Designing a Minibinder for a Mesorhizobium AP2 Domain-Containing Protein

The starting design was an 85-residue helical minibinder that lay with its first two helices against an AP2 domain-containing protein from an unclassified Mesorhizobium. All structures and binding effects described here, however believable, were computed and not measured.

Target sequence: MNVEDLGEPQMTCEMCESAEIRFVHFMENDRYPGTLSCGAICAGHMESDLAQAEARDKKMRSNASRRKRFPDRAGWKVNQKGNHVLKANGYRITVFKKGILWAAVVSRPPVATPYFTREKFPTLEAAKMAAFDTMSFMEENVPKPAPYHLIW

Starting binder sequence: GIREVFQALLGHYRTITLAQMAHPGVSQEIREDVDDLINDIFSNMYDARDGLRNGEDRRRIYRDSLRGYRRIARTFRRVLRRILA

Co-folded model of the target and the binder:
Amino acid sequence: MNVEDLGEPQMTCEMCESAEIRFVHFMENDRYPGTLSCGAICAGHMESDLAQAEARDKKMRSNASRRKRFPDRAGWKVNQKGNHVLKANGYRITVFKKGILWAAVVSRPPVATPYFTREKFPTLEAAKMAAFDTMSFMEENVPKPAPYHLIW
Amino acid sequence: GIREVFQALLGHYRTITLAQMAHPGVSQEIREDVDDLINDIFSNMYDARDGLRNGEDRRRIYRDSLRGYRRIARTFRRVLRRILA
């Protein structure tokens, strides 16, 4: 417990050297003079920014790997009409052939409006990857529906 | 118009998915019929949307979409009855 409330700014933060600080964080304990002092805002800001950057980098690398593997993911089924269907994580994805091209639709039953891929694609693999991108967009921008048993 | 066809198709989509969720014990045959119905709905909507985007004749797009809707609606009523039976 190395935090002390000074009641008002009384020290300059030794890490940023520009802020007067009210809540002094000692890098050790008990107010020893040999410790580095820093404000709670400055210390929290640096730790929060680093943690956020690391989390974003890990998420981006994980998404790229999942995107690359998505066409070969277990769970794809092909119906009699040649449509490829995947149901995963609350999403329903259908990839269907339109002439010599492929298109996809992603929905999040029961309430979500379906999202169609904007382009048609020359290969099944490309259409499946576009569906992944569409699903990723929906995850960031479309509220998750409540579990069905709780709606009614 | 084409907007009303889309709204009707989305209504069928919502109804059939809610019905299936309320009856999780339906046979695999019925589940497959629901999947086929949903795929038909989305294919009809995609074709109409694609035609509109490409500047095709709107009266023909509407006529084709409405014809597909009528077929879909008949299938929808049959599949829904089997879920609720």

The binder's second helix ran across the target's strands, presenting acidic groups to target Lys81, Lys87, Arg92, Lys98 and Lys120, and nonpolar groups to target Phe96, Val105 and Phe116. Its first helix rested mainly on loops bearing target Pro109, Pro110, Pro114 and Tyr148. Each variant carried one or two swaps in the binder and was compared with the running best, initially the starting design.

The first variant changed Asp47 to Tyr, replacing a second-helix carboxylate that formed a salt bridge with target Lys98. It was predicted to bind worse. The tyrosine lay against Lys98 and hydrogen-bonded to the backbone of target Lys97, while binder Asp50 took up a salt bridge with Lys98. Hydrogen bonds from binder Asp36 and Ser43 disappeared, and the new contacts apparently did not repay the losses.

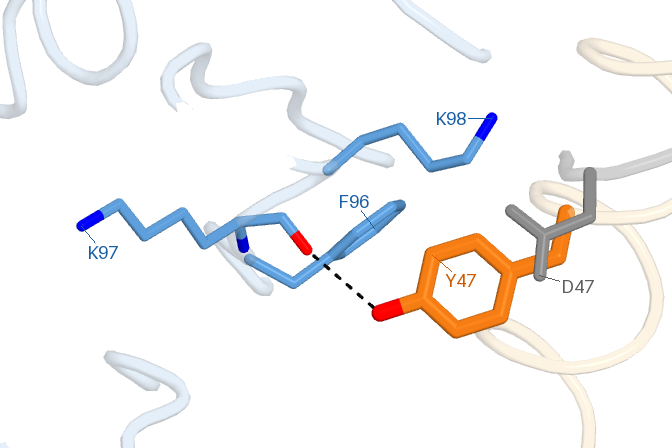
Asp47 to Tyr beside target Phe96, Lys97 and Lys98, with the old side chain gray, the new one orange and target residues blue. Only one of the repeated predictions is pictured each time, with dashes for its possible hydrogen bonds; some don't hold up in repeat predictions, and the text doesn't count them.

The next variant combined Ala22 to Ser with Asp35 to Glu. The alanine had touched target Tyr148, and the aspartate had formed salt bridges with target Lys87 and Arg92. This variant ranked far lower and had no reliable placement on the target. Glutamate kept the charge but may have reached too far, although a polar serine beside Tyr148 could also have been responsible.

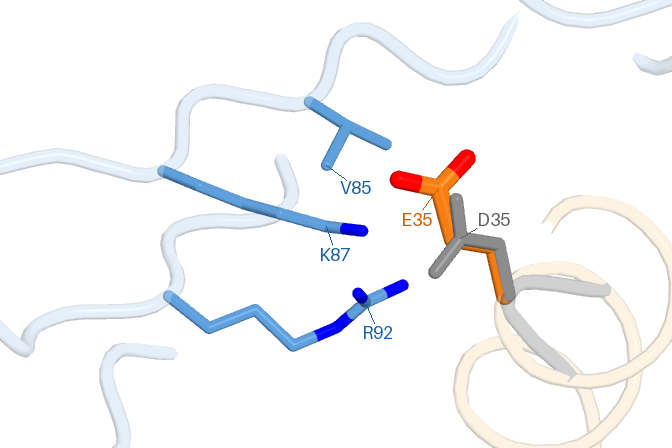
Asp35 to Glu, laid onto the earlier pose, with target Val85, Lys87 and Arg92.

Arg14 to Ser shortened a first-helix side chain that only grazed target Pro110. Predicted binding was essentially unchanged. The serine made a similarly faint contact with target Ala112, suggesting that the arginine had contributed little. The starting design remained the running best.

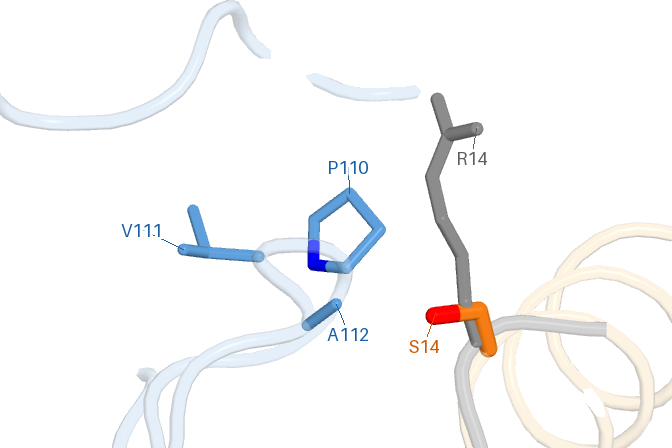
Arg14 to Ser near target Pro110, Val111 and Ala112.

Asp36 to Lys reversed the charge of a residue that hydrogen-bonded to target Asn79. The result was a much poorer predicted binder, with no dependable pose. Target Lys81 was nearby, so repulsion between the lysines offered a plausible explanation.

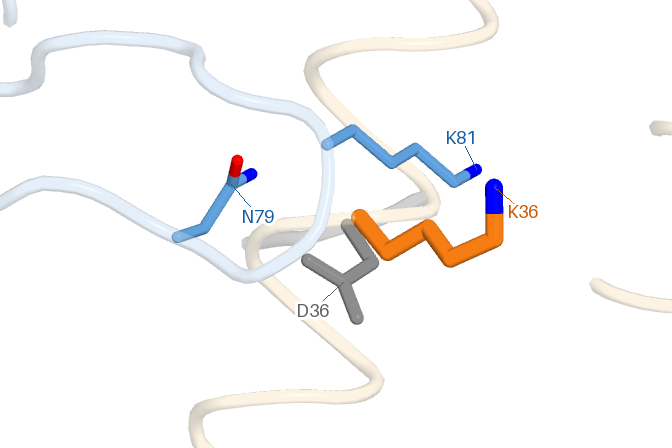
Asp36 to Lys, laid onto the earlier pose, with target Asn79 and Lys81.

Tyr46 to Ile and Arg49 to Met came together on the second helix. The tyrosine had contacted target Phe96, Lys98, Ala103, Phe116 and Lys120, while the arginine had leaned on Phe116. The modelled interaction got stronger, and this variant became the running best.

Ile46 gave up target Lys120 but reached Val105, and Met49 stayed on Phe116. Binder Phe42 and Ser43 gained contact with target Phe96, although binder Asp36 lost its hydrogen bond. A compact isoleucine may have let the helix nestle against the hydrophobic patch, while methionine offered reach without positive charge near a basic surface. Neither swap could be credited alone.

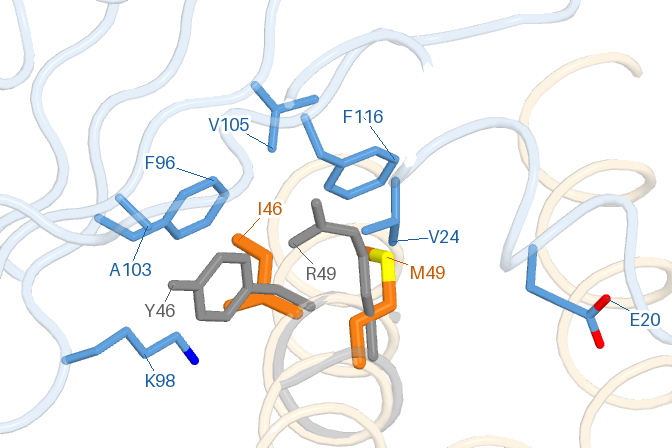
Tyr46 to Ile and Arg49 to Met with target Val24, Phe96, Ala103, Val105 and Phe116.

With Ile46 and Met49 carried forward, a variant paired Ile2 to Val in the first helix with Arg58 to Gln in the third. Neither original residue touched the target consistently. The pair was far inferior by the score. The new residues also stayed clear of the target, yet the binder shifted, its Asn39 losing a hydrogen bond to target Thr94 and its Phe42 leaving target Phe96 and Val105. Direct contacts did not explain why these swaps moved it.

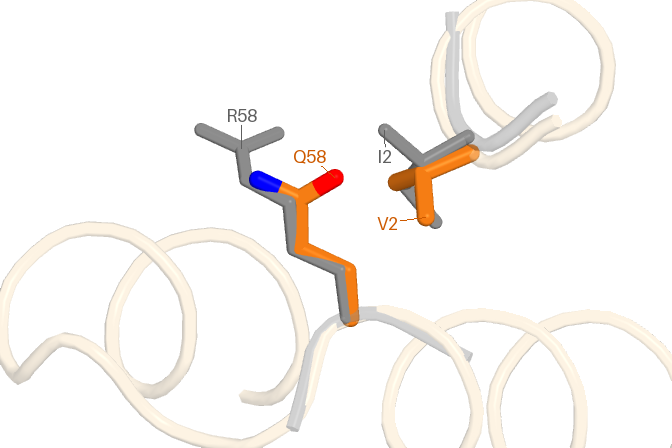
Ile2 to Val and Arg58 to Gln, with no target residue close enough to be drawn.

Another variant joined Leu18 to Ser with Asn39 to Lys. The leucine had rested on target Pro110, and the asparagine had hydrogen-bonded to target Arg92 and Thr94 while touching Phe96. Predicted binding was far worse, and the binder's position became uncertain. A long, positive lysine probably suited the space beside Arg92 poorly, but the loss of leucine's nonpolar surface may also have mattered.

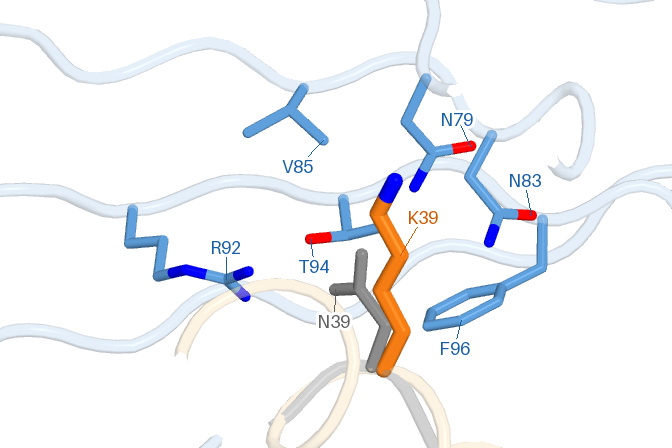
Asn39 to Lys, laid onto the earlier pose, with target Asn79, Arg92, Thr94 and Phe96.

Ser43 to Asp was tested with Arg58 to His. The serine had touched target Phe96 and hydrogen-bonded to Lys98, whereas the arginine had no regular partner on the target. This combination ranked much lower. In a shifted pose, Asp43 met target Lys81 and Asn83, and His58 made no lasting contact. Some new contacts formed elsewhere, but the binder lost its links from Asn39 to target Thr94, Asp40 to target Lys81 and Phe42 to target Phe96. A carboxylate may have fitted badly beside that aromatic ring, though the swap at 58 could not be excluded as a cause.

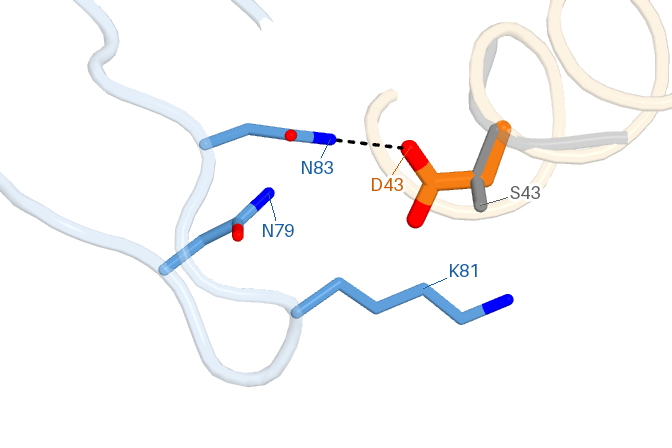
Ser43 to Asp with target Asn79, Lys81 and Asn83.

Asp35 to Gln and Met49 to Leu altered the residue bridging target Lys87 and Arg92 and the one resting on target Phe116. The modelled interaction became much weaker. The binder adopted a different pose, with Gln35 against target Arg92 and hydrogen-bonded to Ser107 and the Ala112 backbone, while Leu49 just brushed target Cys16. A neutral amide could not form the salt bridges, but the harm might have come from either swap.

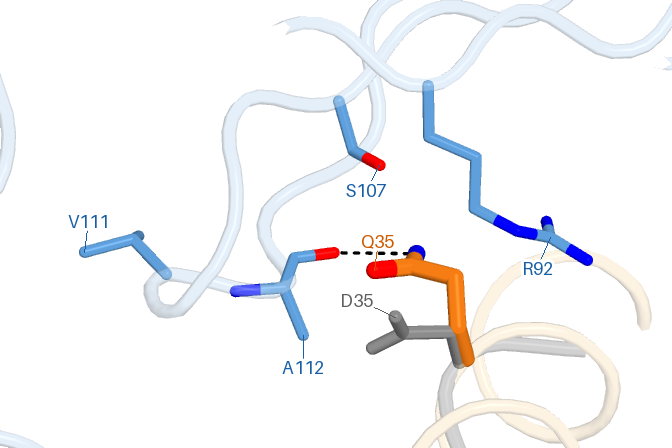
Asp35 to Gln with target Arg92, Ser107, Val111 and Ala112.

Phe42 to Leu replaced a ring that lay against target Phe96, Val105, Pro114 and Phe116. The variant was predicted to bind far worse. Leucine made no sustained contact, the pose shifted, and binder Asn39 and Ser43 lost their hydrogen bonds to target Thr94 and Lys98. Being hydrophobic was apparently insufficient here, since the broad ring had spanned a patch that leucine could not fill.

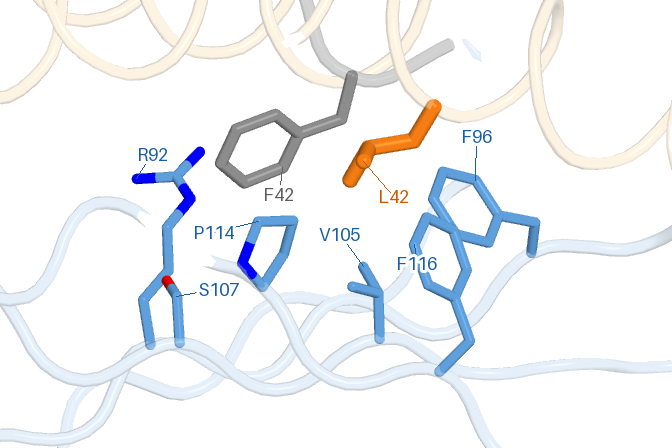
Phe42 to Leu among target Phe96, Val105, Pro114 and Phe116.

Asp35 to Gln appeared again, this time with Phe6 to Gln. The aspartate had paired with target Lys87 and Arg92, while the phenylalanine had no persistent target contact. This was a poorer predicted binder. Gln6 stayed off the interface, and Gln35 again reached target Ser107 and Ala112 in a different pose. The repeated rearrangement suggested that the salt bridges helped position the helix, although the swap at 35 was not isolated.

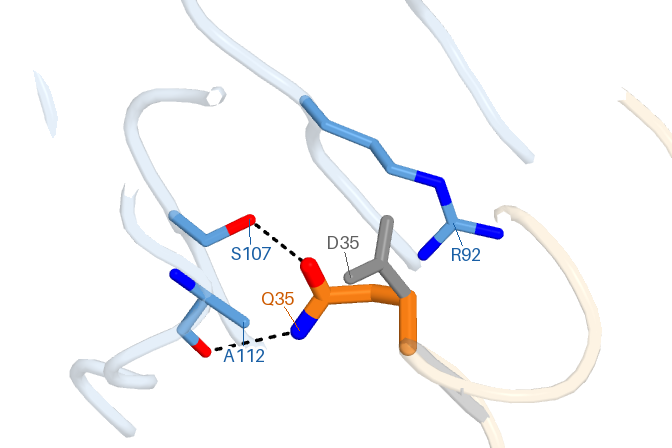
Asp35 to Gln with target Arg92, Ser107 and Ala112.

Met49 to Ser put a small polar residue in place of the side chain lying on target Phe116. It ranked far below the running best, and no trustworthy pose emerged. Serine was probably too short to cover the ring.

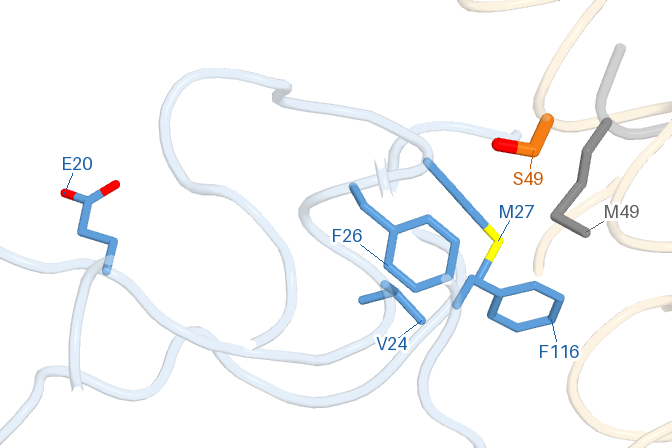
Met49 to Ser near target Glu20, Val24 and Phe116.

Met49 to Leu, now on its own, exchanged the same Phe116 partner for a branched hydrophobic residue. By the score it was greatly inferior. Leucine still touched target Phe116, but the binder shifted. Since the original arginine had also reached this ring, the site seemed to suit a long, flexible, unbranched chain. This swap could also have accounted for much of the loss in its earlier pairing with Gln35.

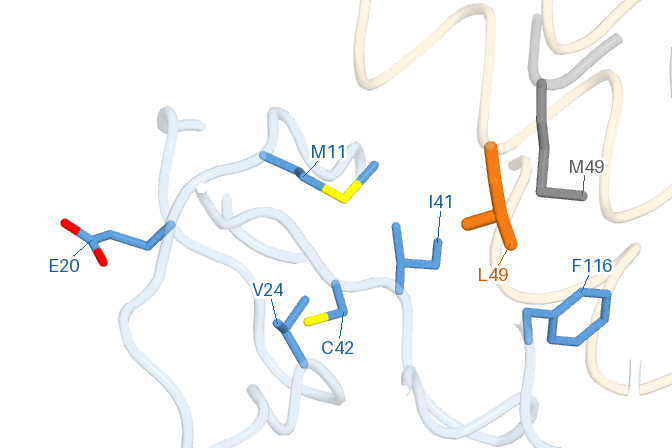
Met49 to Leu near target Glu20, Val24 and Phe116.

Arg53 to Pro changed a second-helix residue that hydrogen-bonded to the backbone of target Arg118. The modelled interaction weakened sharply. Proline had no stable target contact, and the binder lay in a different pose. Besides removing the hydrogen bond, it may have distorted the helix, because proline lacks the backbone NH that helical bonding uses.

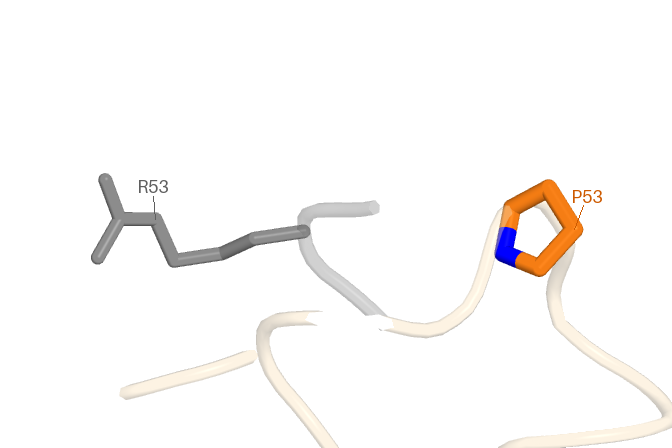
Arg53 to Pro, with no target residue near enough to be shown.

Leu10 to Phe accompanied Asn39 to Gln. The leucine had contacted target Phe23 and Pro114, and the asparagine had engaged target Arg92, Thr94 and Phe96. The variant was a far poorer predicted binder and could not be placed with confidence. Both swaps added bulk, so either the larger ring or the longer amide might have crowded the interface.

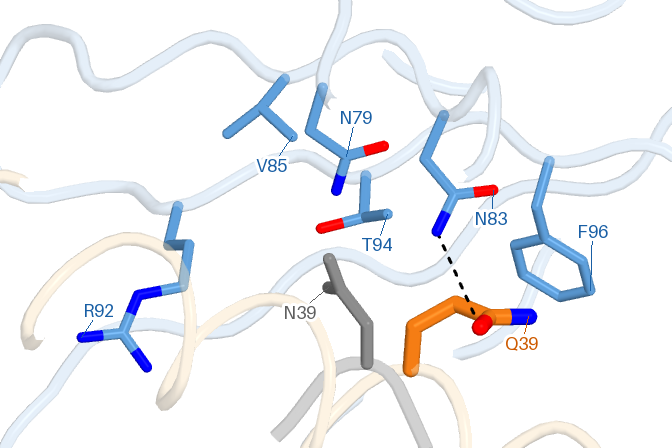
Asn39 to Gln with target Asn79, Arg92, Thr94 and Phe96.

Asn39 to Asp exchanged the amide bonded to target Arg92 and Thr94 for a carboxylate of nearly equal size. This variant was predicted to bind better and became the running best. Asp39 formed a salt bridge with target Arg92, hydrogen-bonded to Asn79 and Thr94, and still touched Phe96. As the pose shifted, binder Arg14 gained contact with target Ala112 and binder Met21 with target Pro109. The likely advantage was a complementary charge without the extra length of lysine or glutamine.

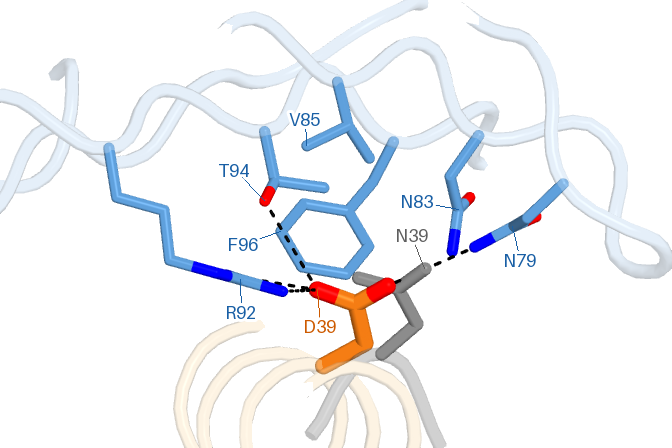
Asn39 to Asp with target Asn79, Arg92, Thr94 and Phe96.

The best design overall therefore carried Asn39 to Asp, Tyr46 to Ile and Arg49 to Met. It ranked far higher than the starting design, and its interface was predicted with confidence.

Final binder sequence: GIREVFQALLGHYRTITLAQMAHPGVSQEIREDVDDLIDDIFSNMIDAMDGLRNGEDRRRIYRDSLRGYRRIARTFRRVLRRILA

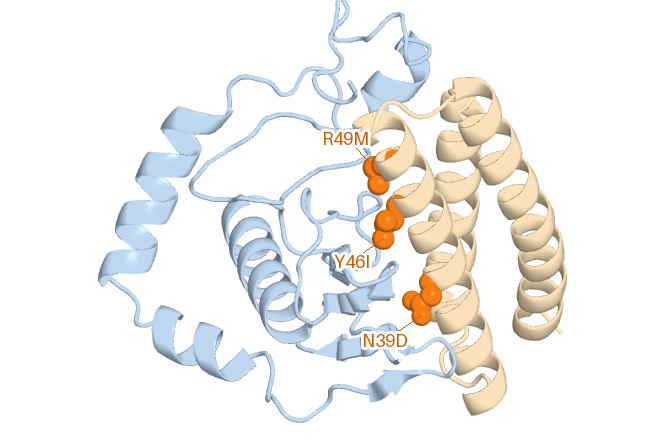
The final complex, with the target pale blue, the binder pale orange and side chains that differ from the start as orange spheres.

For this target, the predictions favored a helix with a closely fitted hydrophobic center. That meant an aromatic ring at binder position 42 over target Phe96, Val105, Pro114 and Phe116, and a compact isoleucine at 46 together with a long, flexible methionine at 49. Around this center they favored short acidic side chains, with binder Asp35 and Asp39 facing target Arg92, Asp35 also reaching target Lys87, and Asp47 facing target Lys98. Binder Ser43 and Arg53 supplied hydrogen bonds. Binder Asp40, Asp50 and the first helix's Thr17 and Met21 completed further contacts but were never varied.

The predictions argued against lysine at binder position 36, leucine at 42, tyrosine at 47, serine or leucine at 49, and proline at 53. Less certainly, because those swaps came in pairs, they disfavored longer side chains at 35 and 39 and aspartate at 43. Matching charge or hydrophobicity appeared to help only when the side chain's length and shape also fitted.